Q: The target is a bacterial MIP18 family-like domain-containing protein, with this sequence: MSETLEMKPASEEELREALYDVVDPELGIDVVNLGLIYGIHIDDSNVATIDMTLTSAACPLTDVIEDQAKSATDGLVSELRINWVWMPPWGPDKITDDGREQLRALGFNV

The starting design is an 87-residue minibinder: SRMMAIARLLLIAMRFKMRGDKRAYYAIRALARKLKEREGGLYEAFADVFRDARRRGMSREDAELMLDAAREVLSRRDFERFRRLAQ

Computed backbone of the complex, before any changes:
Amino acid sequence: MSETLEMKPASEEELREALYDVVDPELGIDVVNLGLIYGIHIDDSNVATIDMTLTSAACPLTDVIEDQAKSATDGLVSELRINWVWMPPWGPDKITDDGREQLRALGFNV
Amino acid sequence: SRMMAIARLLLIAMRFKMRGDKRAYYAIRALARKLKEREGGLYEAFADVFRDARRRGMSREDAELMLDAAREVLSRRDFERFRRLAQ
């Protein structure tokens, strides 16, 4: 009943954990394991800004990823914002070991 | 074992999810990930998560599960500190 009385900001760890539930819809791999998260910032008003990139600058999927991120963080933050960034350019070297394992299970040579 | 501690934490996390508390859900999942990835700072992580979960209405049963998880992975000294905090 008193959940609305907890006024401390969400932590970066809580937000990163929620982002594991946000997937690149073409690959089916979460944005954390794909190495797409370049930064997580939370201000004093509990507004979160995620610096995020994509595997290709021409990707048409930003709205889908934003919708997933807003859904996953609903109830954690007062507002979620995505700051799309292109520097440094994303490359496959940013994929985590767990991400590579998932991609190999899907038949990719990584 | 560390795997048993992770399983206990994920059970608690799911109970918070089922009652709509996403804050506690992701906080406890993040703690379980620290165990999976063998990160340091476990006492402080358990203490922070336990205090918040208690404020959010964690049951006595789930508090005992979190104590059991902590016993599996904290040093003897850190576990005794945690147990005293959890009283």
């Amino acid at each position: 009943m008193s959940e609305t009385l907890e006024m401390k900001p969400a932590s970066e760890e809580e937000l990163r954990e929620a982002l594991y539930d946000v997937v690149d819809p073409e690959l089916g791999i979460d944005v954390v394991n794909l190495g797409l998260i370049y930064g997580i910032h939370i201000d004093d008003s509990n507004v979160a800004t995620i610096d995020m990139t994509l595997t290709s600058a021409a990707c048409p999927l930003t709205d889908v990823i934003e919708d997933q991120a807003k859904s996953a963080t609903d109830g954690l933050v007062s507002e979620l914002r995505i700051n799309w960034v292109w520097m440094p350019p994303w490359g496959p070297d940013k994929i985590t070991d767990d991400g590579r394992e998932q991609l190999r299970a899907l038949g990719f040579n990584v | 074992s560390r795997m048993m501690a992770i399983a206990r934490l994920l059970l608690i996390a799911m109970r918070f999810k089922m009652r709509g508390d996403k804050r506690a859900y992701y906080a406890i999942r993040a703690l379980a990930r620290k165990l999976k990835e063998r990160e340091g700072g476990l006492y402080e992580a358990f203490a922070d998560v336990f205090r918040d979960a208690r404020r959010r209405g964690m049951s006595r049963e789930d508090a005992e599960l979190m104590l059991d998880a902590a016993r599996e992975v904290l040093s003897r000294r850190d576990f005794e500190r945690f147990r005293r905090l959890a009283q």

How does it sit on the target?

A: The structures and binding effects here are all computed, not measured, and may be mistaken. The binder lays helix 2 against an acidic, largely helical patch. Its R23, R29, R33 and K34 form salt bridges with the target's E14, E17 and D21, E17, and E13, respectively. Binder Y26 rests against target E17, A18 and L76, while binder K22 hydrogen-bonds to the target backbone at S71, A72 and D74. This design is the baseline until a variant beats it and takes its place.

Q: What happens with the binder swaps R23→F, Y25→K and A27→K?

A: The variant comes out far behind in the prediction, with no reliable placement on the target. In the baseline, R23 pairs with target E14 and hydrogen-bonds to the backbone of K8 and P9. Phenylalanine can do neither, which may contribute. A27 also lies against target E14, while Y25 has no steady partner.

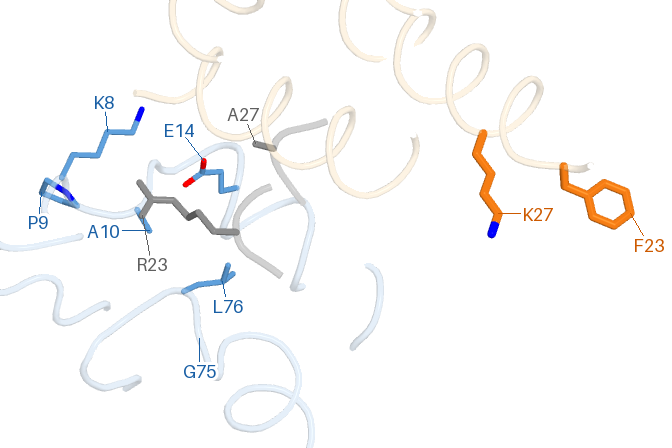
R23→F and A27→K are overlaid on the baseline pose near target K8, P9 and E14, with old side chains gray, new ones orange and target residues blue. Throughout, dashed lines are the polar contacts of just the one model drawn; the text counts only contacts that most of the models share.

Q: And R23→F with M66→F and D78→E?

A: It is predicted to bind far worse. M66 in helix 4 and D78 in helix 5 make no lasting target contact, so suspicion falls on the loss of polar bonds at 23, though effects on the binder's fold remain possible.

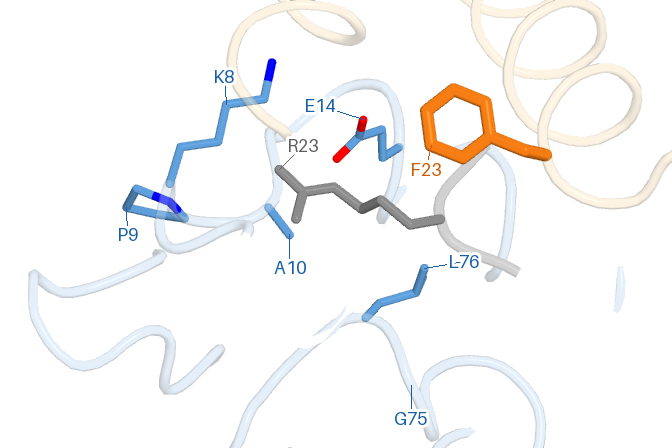
R23→F is overlaid on the baseline pose beside target K8, P9 and E14.

Q: What about R23→F, Y26→R and A27→E?

A: The predicted effect is strongly negative. Beyond the change at 23, arginine brings charge to where Y26 meets the target's nonpolar A18 and L76, and glutamate at 27 could repel target E14.

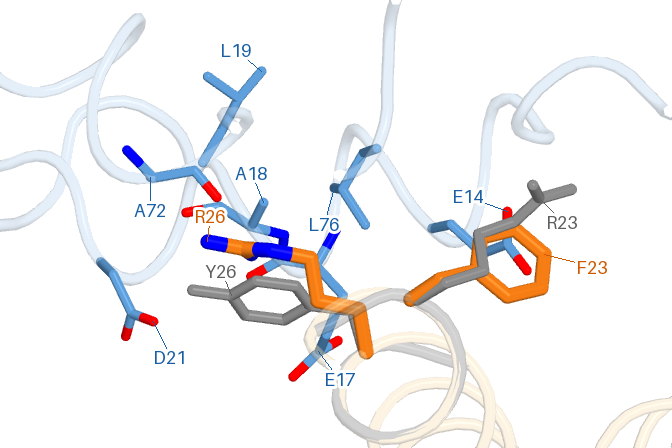
R23→F and Y26→R appear in the baseline pose with target E14, A18, D21 and L76.

Q: How do A27→R, R33→F and E37→K fare?

A: They are expected to reduce affinity sharply. Binder R33 forms a salt bridge with target E17 and leans on Y20, which binder E37 only grazes. Phenylalanine cannot keep that bridge, a plausible cost, but the variant has no dependable pose to confirm it.

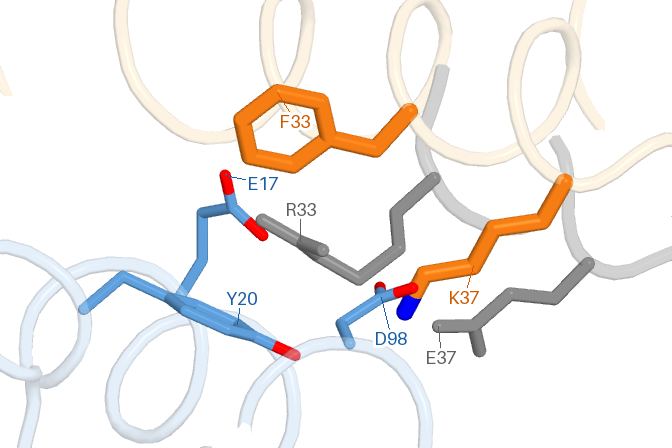
R33→F and E37→K are shown with target E17, Y20 and D98.

Q: What do R23→A, A30→L and K36→R do?

A: They put the design far behind in the prediction. Alanine strips away the polar group of R23, perhaps the main loss. Leucine also adds bulk where A30 meets target E13, while arginine preserves the charge that K36 offers target D98.

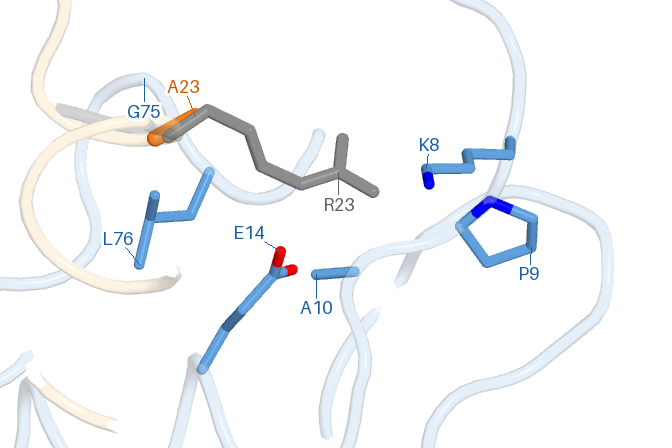
R23→A is superimposed on the baseline pose near target K8, P9 and E14.

Q: And K22→R, Y26→A and R29→E?

A: Predicted binding is much worse, so the starting design is still the baseline. R29 pairs with target E17 and D21, both of which would probably repel glutamate. Alanine at 26 would cover less of target A18 and L76, and arginine may not reproduce the backbone bonds of K22.

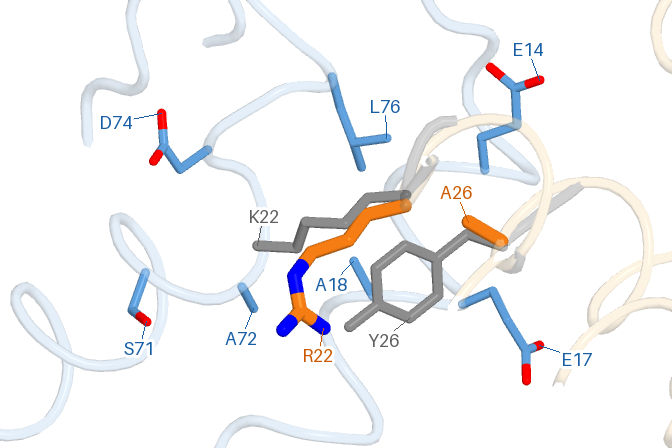
Y26→A and K22→R are set in the baseline pose with target A18, S71, A72, D74 and L76.

Q: What about K36→E with R76→E?

A: This pair comes out ahead in the prediction and joins the baseline. Position 36 gives up its salt bridge with target D98, and position 76, in helix 5, has no steady target contact before or after. The contacts do not explain the gain.

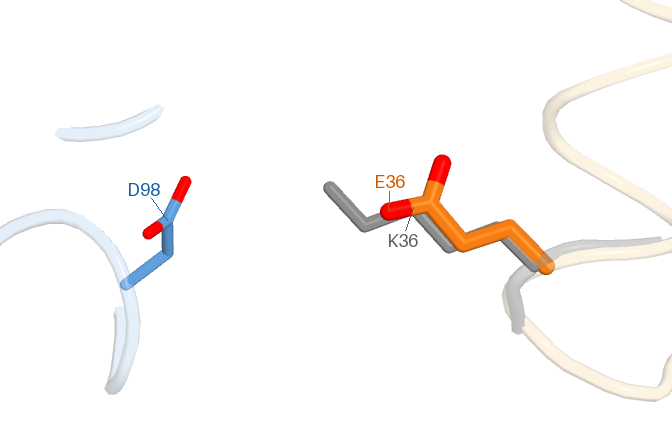
K36→E is shown with target D98.

Q: How do R23→Q, A27→Q and L42→P compare with that?

A: They come out about level in the prediction and are not kept. Q23 retains the hydrogen bonds to the target backbone at K8 and P9, and replaces the salt bridge to E14 with a hydrogen bond. Q27 stays against target E14, and position 42 in helix 3 remains out of contact. This suggests that 23 need not be charged.

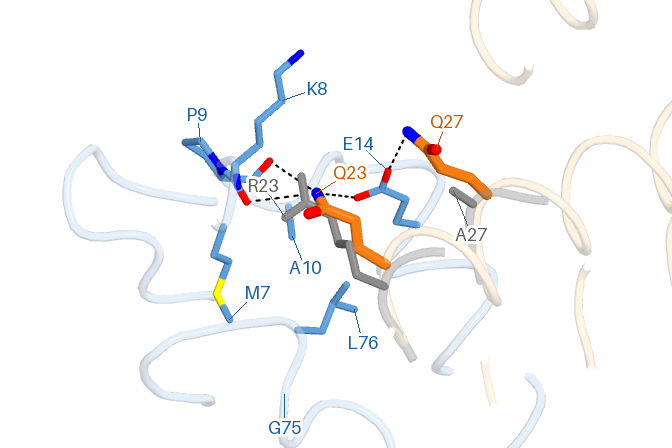
R23→Q and A27→Q appear beside target K8, P9, E14 and L76.

Q: What follows from L11→R, R23→F and Y26→R?

A: A large drop in affinity is expected. Phenylalanine again removes the polar group at 23, and arginine may suit the partly nonpolar site of Y26 poorly. L11 in helix 1 has no steady target partner, though a charge there might disturb the fold.

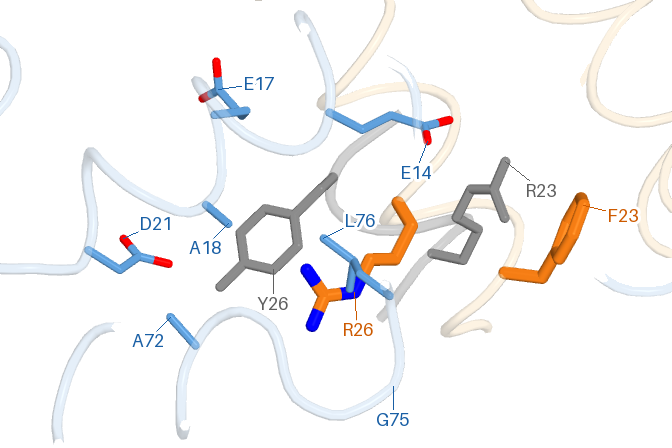
R23→F and Y26→R are overlaid on the baseline pose near target E14, A18, D21 and L76.

Q: And R23→Q, E37→R and E76→R?

A: The variant falls far behind in the prediction, and the contacts offer no clear reason. Q23 is tolerated in an earlier combination, and neither E37 nor E76 steadily touches the target in the baseline. The swap at 76 undoes part of the earlier change, but its share cannot be separated.

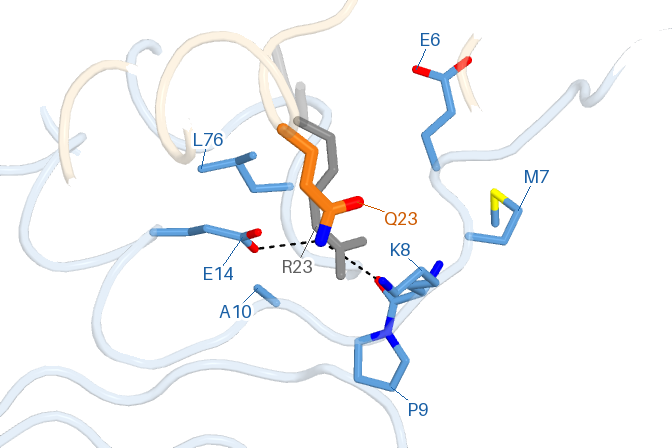
R23→Q is shown near target K8, P9, A10 and E14.

Q: What about A27→S, R33→F and R56→E?

A: The predicted effect is heavily negative. Losing the bridge from R33 to target E17 is again a candidate cause. The other positions have lighter roles, with A27 lying against target E14 and R56, in helix 3, just brushing target E6.

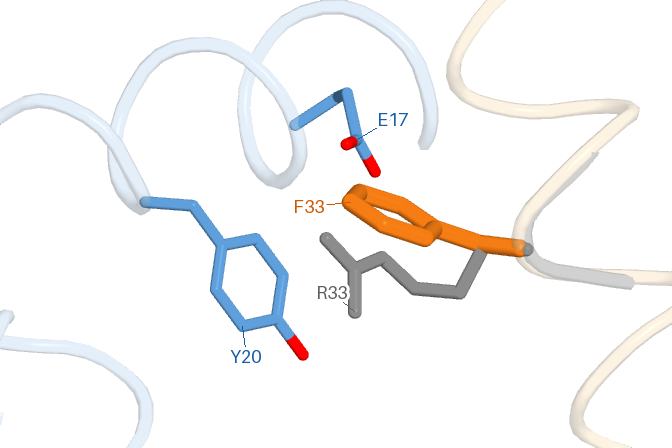
R33→F is placed in the baseline pose beside target E17 and Y20.

Q: How does the design respond to K22→R, Y26→M and R33→F?

A: It is predicted to bind much worse, and no trustworthy pose emerges. The backbone bonds of K22, the hydrogen bond from Y26 to target D21 and the salt bridge of R33 are all at stake, so no single swap can be blamed.

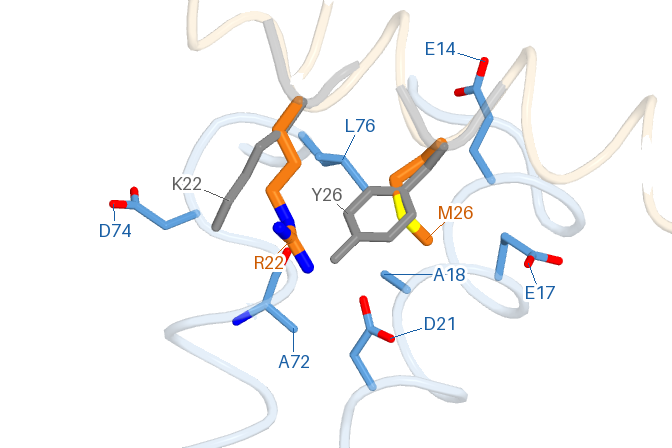
Y26→M and K22→R are overlaid on the baseline pose with target A18, D21, A72 and D74.

Q: And K22→R, R23→Q and Y26→E?

A: These are expected to reduce affinity greatly. Glutamate at 26 would sit near the target's acidic E17 and D21, where repulsion seems likely. The broader tip of arginine may also fit the backbone site of K22 less well.

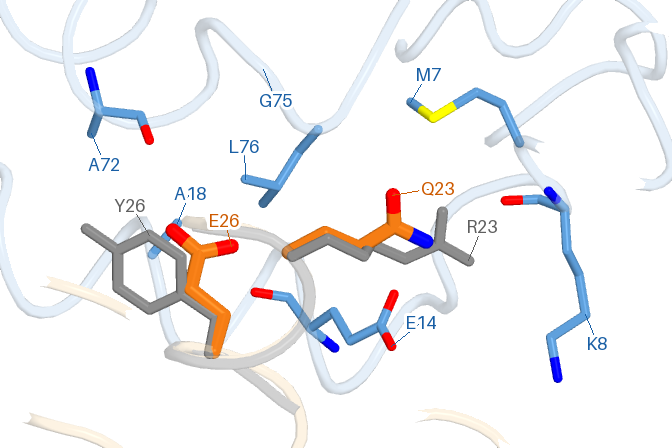
R23→Q and Y26→E appear in the baseline pose near target K8, E14, A18 and L76.

Q: What do R23→Y, A30→R and R33→I give?

A: The prediction puts them far behind. The salt bridges from R23 to target E14 and from R33 to target E17 are no longer possible, and a new arginine near target E13 apparently does not compensate.

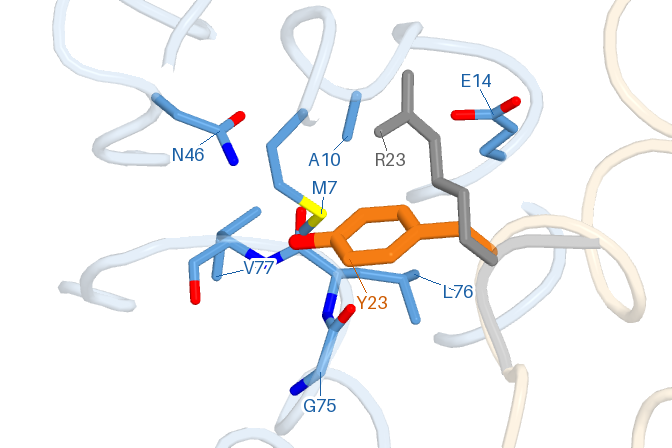
R23→Y is superimposed on the baseline pose by target A10, E14 and L76.

Q: What about R23→L, Y26→F and R29→N?

A: Modelled binding is far worse, leaving the baseline with just K36→E and R76→E. Each swap removes a group that engages the target's acids: the charge facing E14, the hydroxyl bonded to D21, and the charge shared by E17 and D21. Together that may be too much to lose.

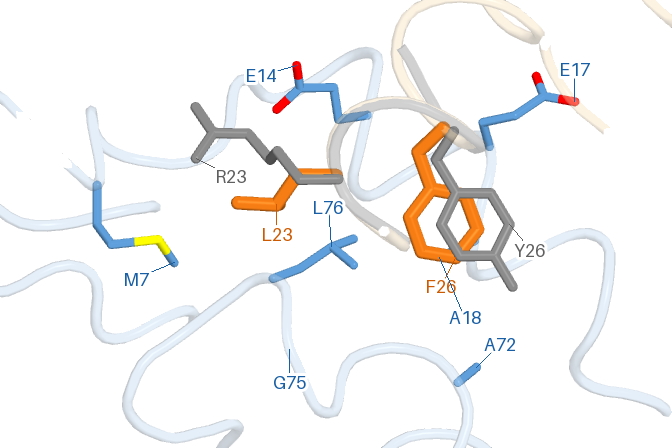
Y26→F and R23→L are set in the baseline pose with target E14, E17, A18 and L76.

Q: How do L10→E, A30→M and E37→R fare?

A: The predicted effect is positive, and all three enter the baseline. Where A30 meets only target E13, M30 lies along E13, E14 and E17, whose carbon stems can accommodate a flexible nonpolar chain. R37 gains a hydrogen bond to target Y20, while position 10 in helix 1 stays out of contact.

Elsewhere, Y26 gains a bond to the backbone of target A72. The binder loses the contacts from R23, A27 and K34 to target P9, E14 and E13, respectively. The additions plausibly outweigh the losses, though no swap is isolated.

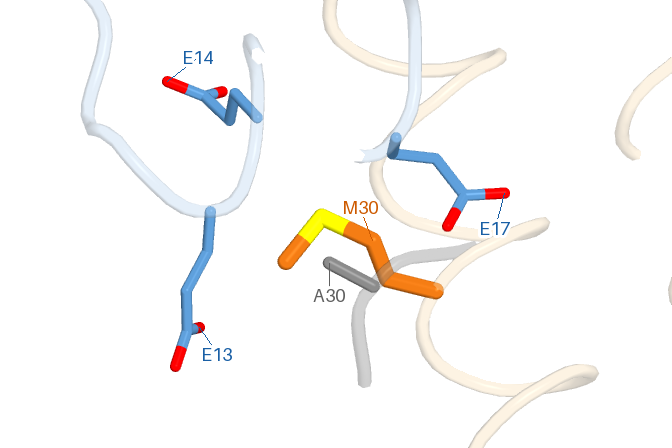
A30→M is shown with target E13, E14 and E17.

Q: And Y25→R with R33→W?

A: That pair lands far behind in the prediction and is dropped. Y25 only skims target D21, whereas R33 bridges to target E17 and rests against Y20. Tryptophan lacks the charge and may be too bulky there.

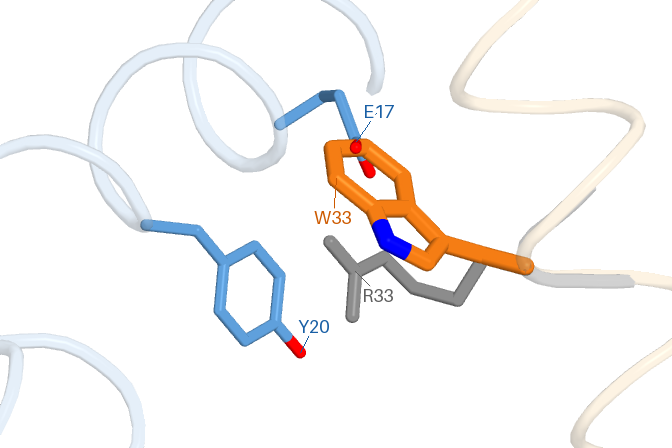
R33→W is overlaid on the baseline pose beside target E17 and Y20.

Q: What happens with R23→Q, Y26→I and A27→Q?

A: They are expected to enhance affinity, and this variant becomes the baseline. Q23 loses the arginine's bonds and only brushes target L76. I26 gives up hydrogen bonds to target D21 and A72, but nestles against E14 as well as E17, A18 and L76.

Neighbors appear to take over the polar work. Q27 hydrogen-bonds to target E14 and Y25 to target D21, while K22 picks up a backbone bond to target A72 and contact with G75. The credit belongs to the combination.

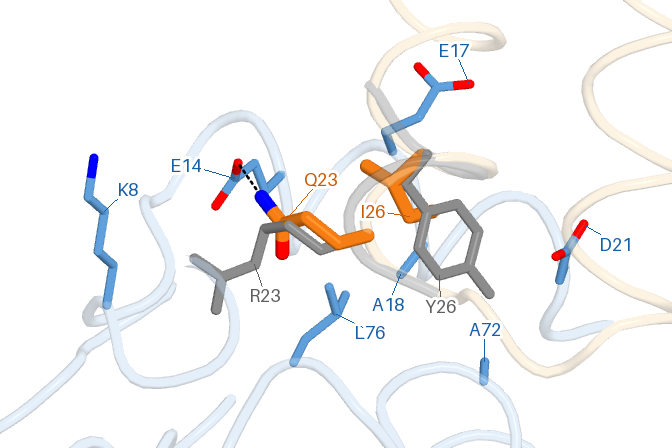
Y26→I and R23→Q appear with target E14, E17, A18, D21 and L76.

Q: What about K22→E and R33→V?

A: The variant is predicted to bind far worse, so the baseline stands. Glutamate cannot donate the hydrogen bonds that K22 gives the target backbone at S71, A72 and D74, and valine cannot pair with target E17. Either loss could explain why it finds no convincing placement.

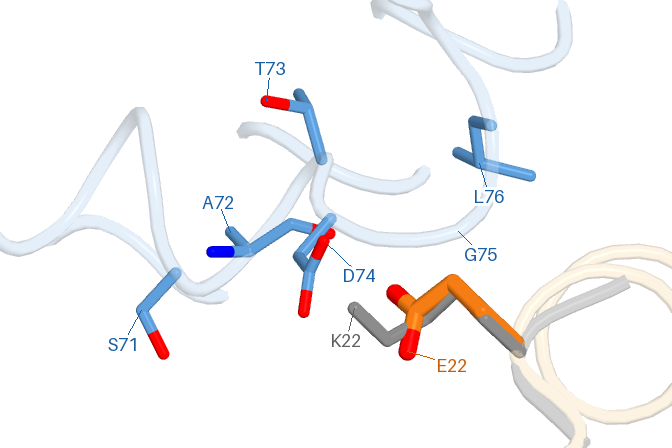
K22→E is placed in the baseline pose near target S71, A72 and D74.

Q: Which design is best overall?

A: The one carrying L10→E, R23→Q, Y26→I, A27→Q, A30→M, K36→E, E37→R and R76→E comes out far ahead of the start in the prediction, with a confidently modelled interface. Its sequence is: SRMMAIARLELIAMRFKMRGDKQAYIQIRMLARKLERREGGLYEAFADVFRDARRRGMSREDAELMLDAAREVLSERDFERFRRLAQ

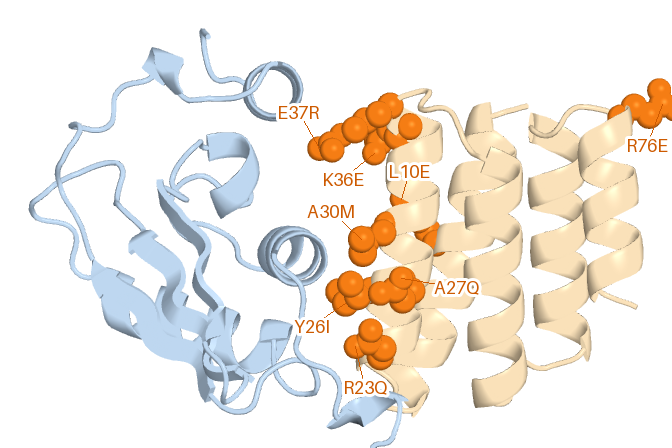
The whole final complex shows the target in pale blue and the binder in pale orange, with side chains that differ from the start as orange spheres.

Q: So what does this target want from a binder?

A: The predictions favor a helix with positive and hydrogen-bonding side chains around a nonpolar center. That means lysine at 22 for the target backbone at S71, A72 and D74, arginine at 29 for target E17 and D21, and arginine at 33 for target E17 and Y20. Isoleucine at 26 covers target A18 and L76, and methionine at 30 lies along the glutamate stems. Around them, binder K17 and Y25 engage target D21, Q27 engages target E14, and R37 reaches target Y20. Position 23 accepts arginine or, in some combinations, glutamine.

The predictions disfavor variants with acids at 22, 26 or 29, arginine at 22 or 26, or nonpolar or aromatic residues at 23 or 33. Every swap comes with others, so these preferences are inferred from combinations.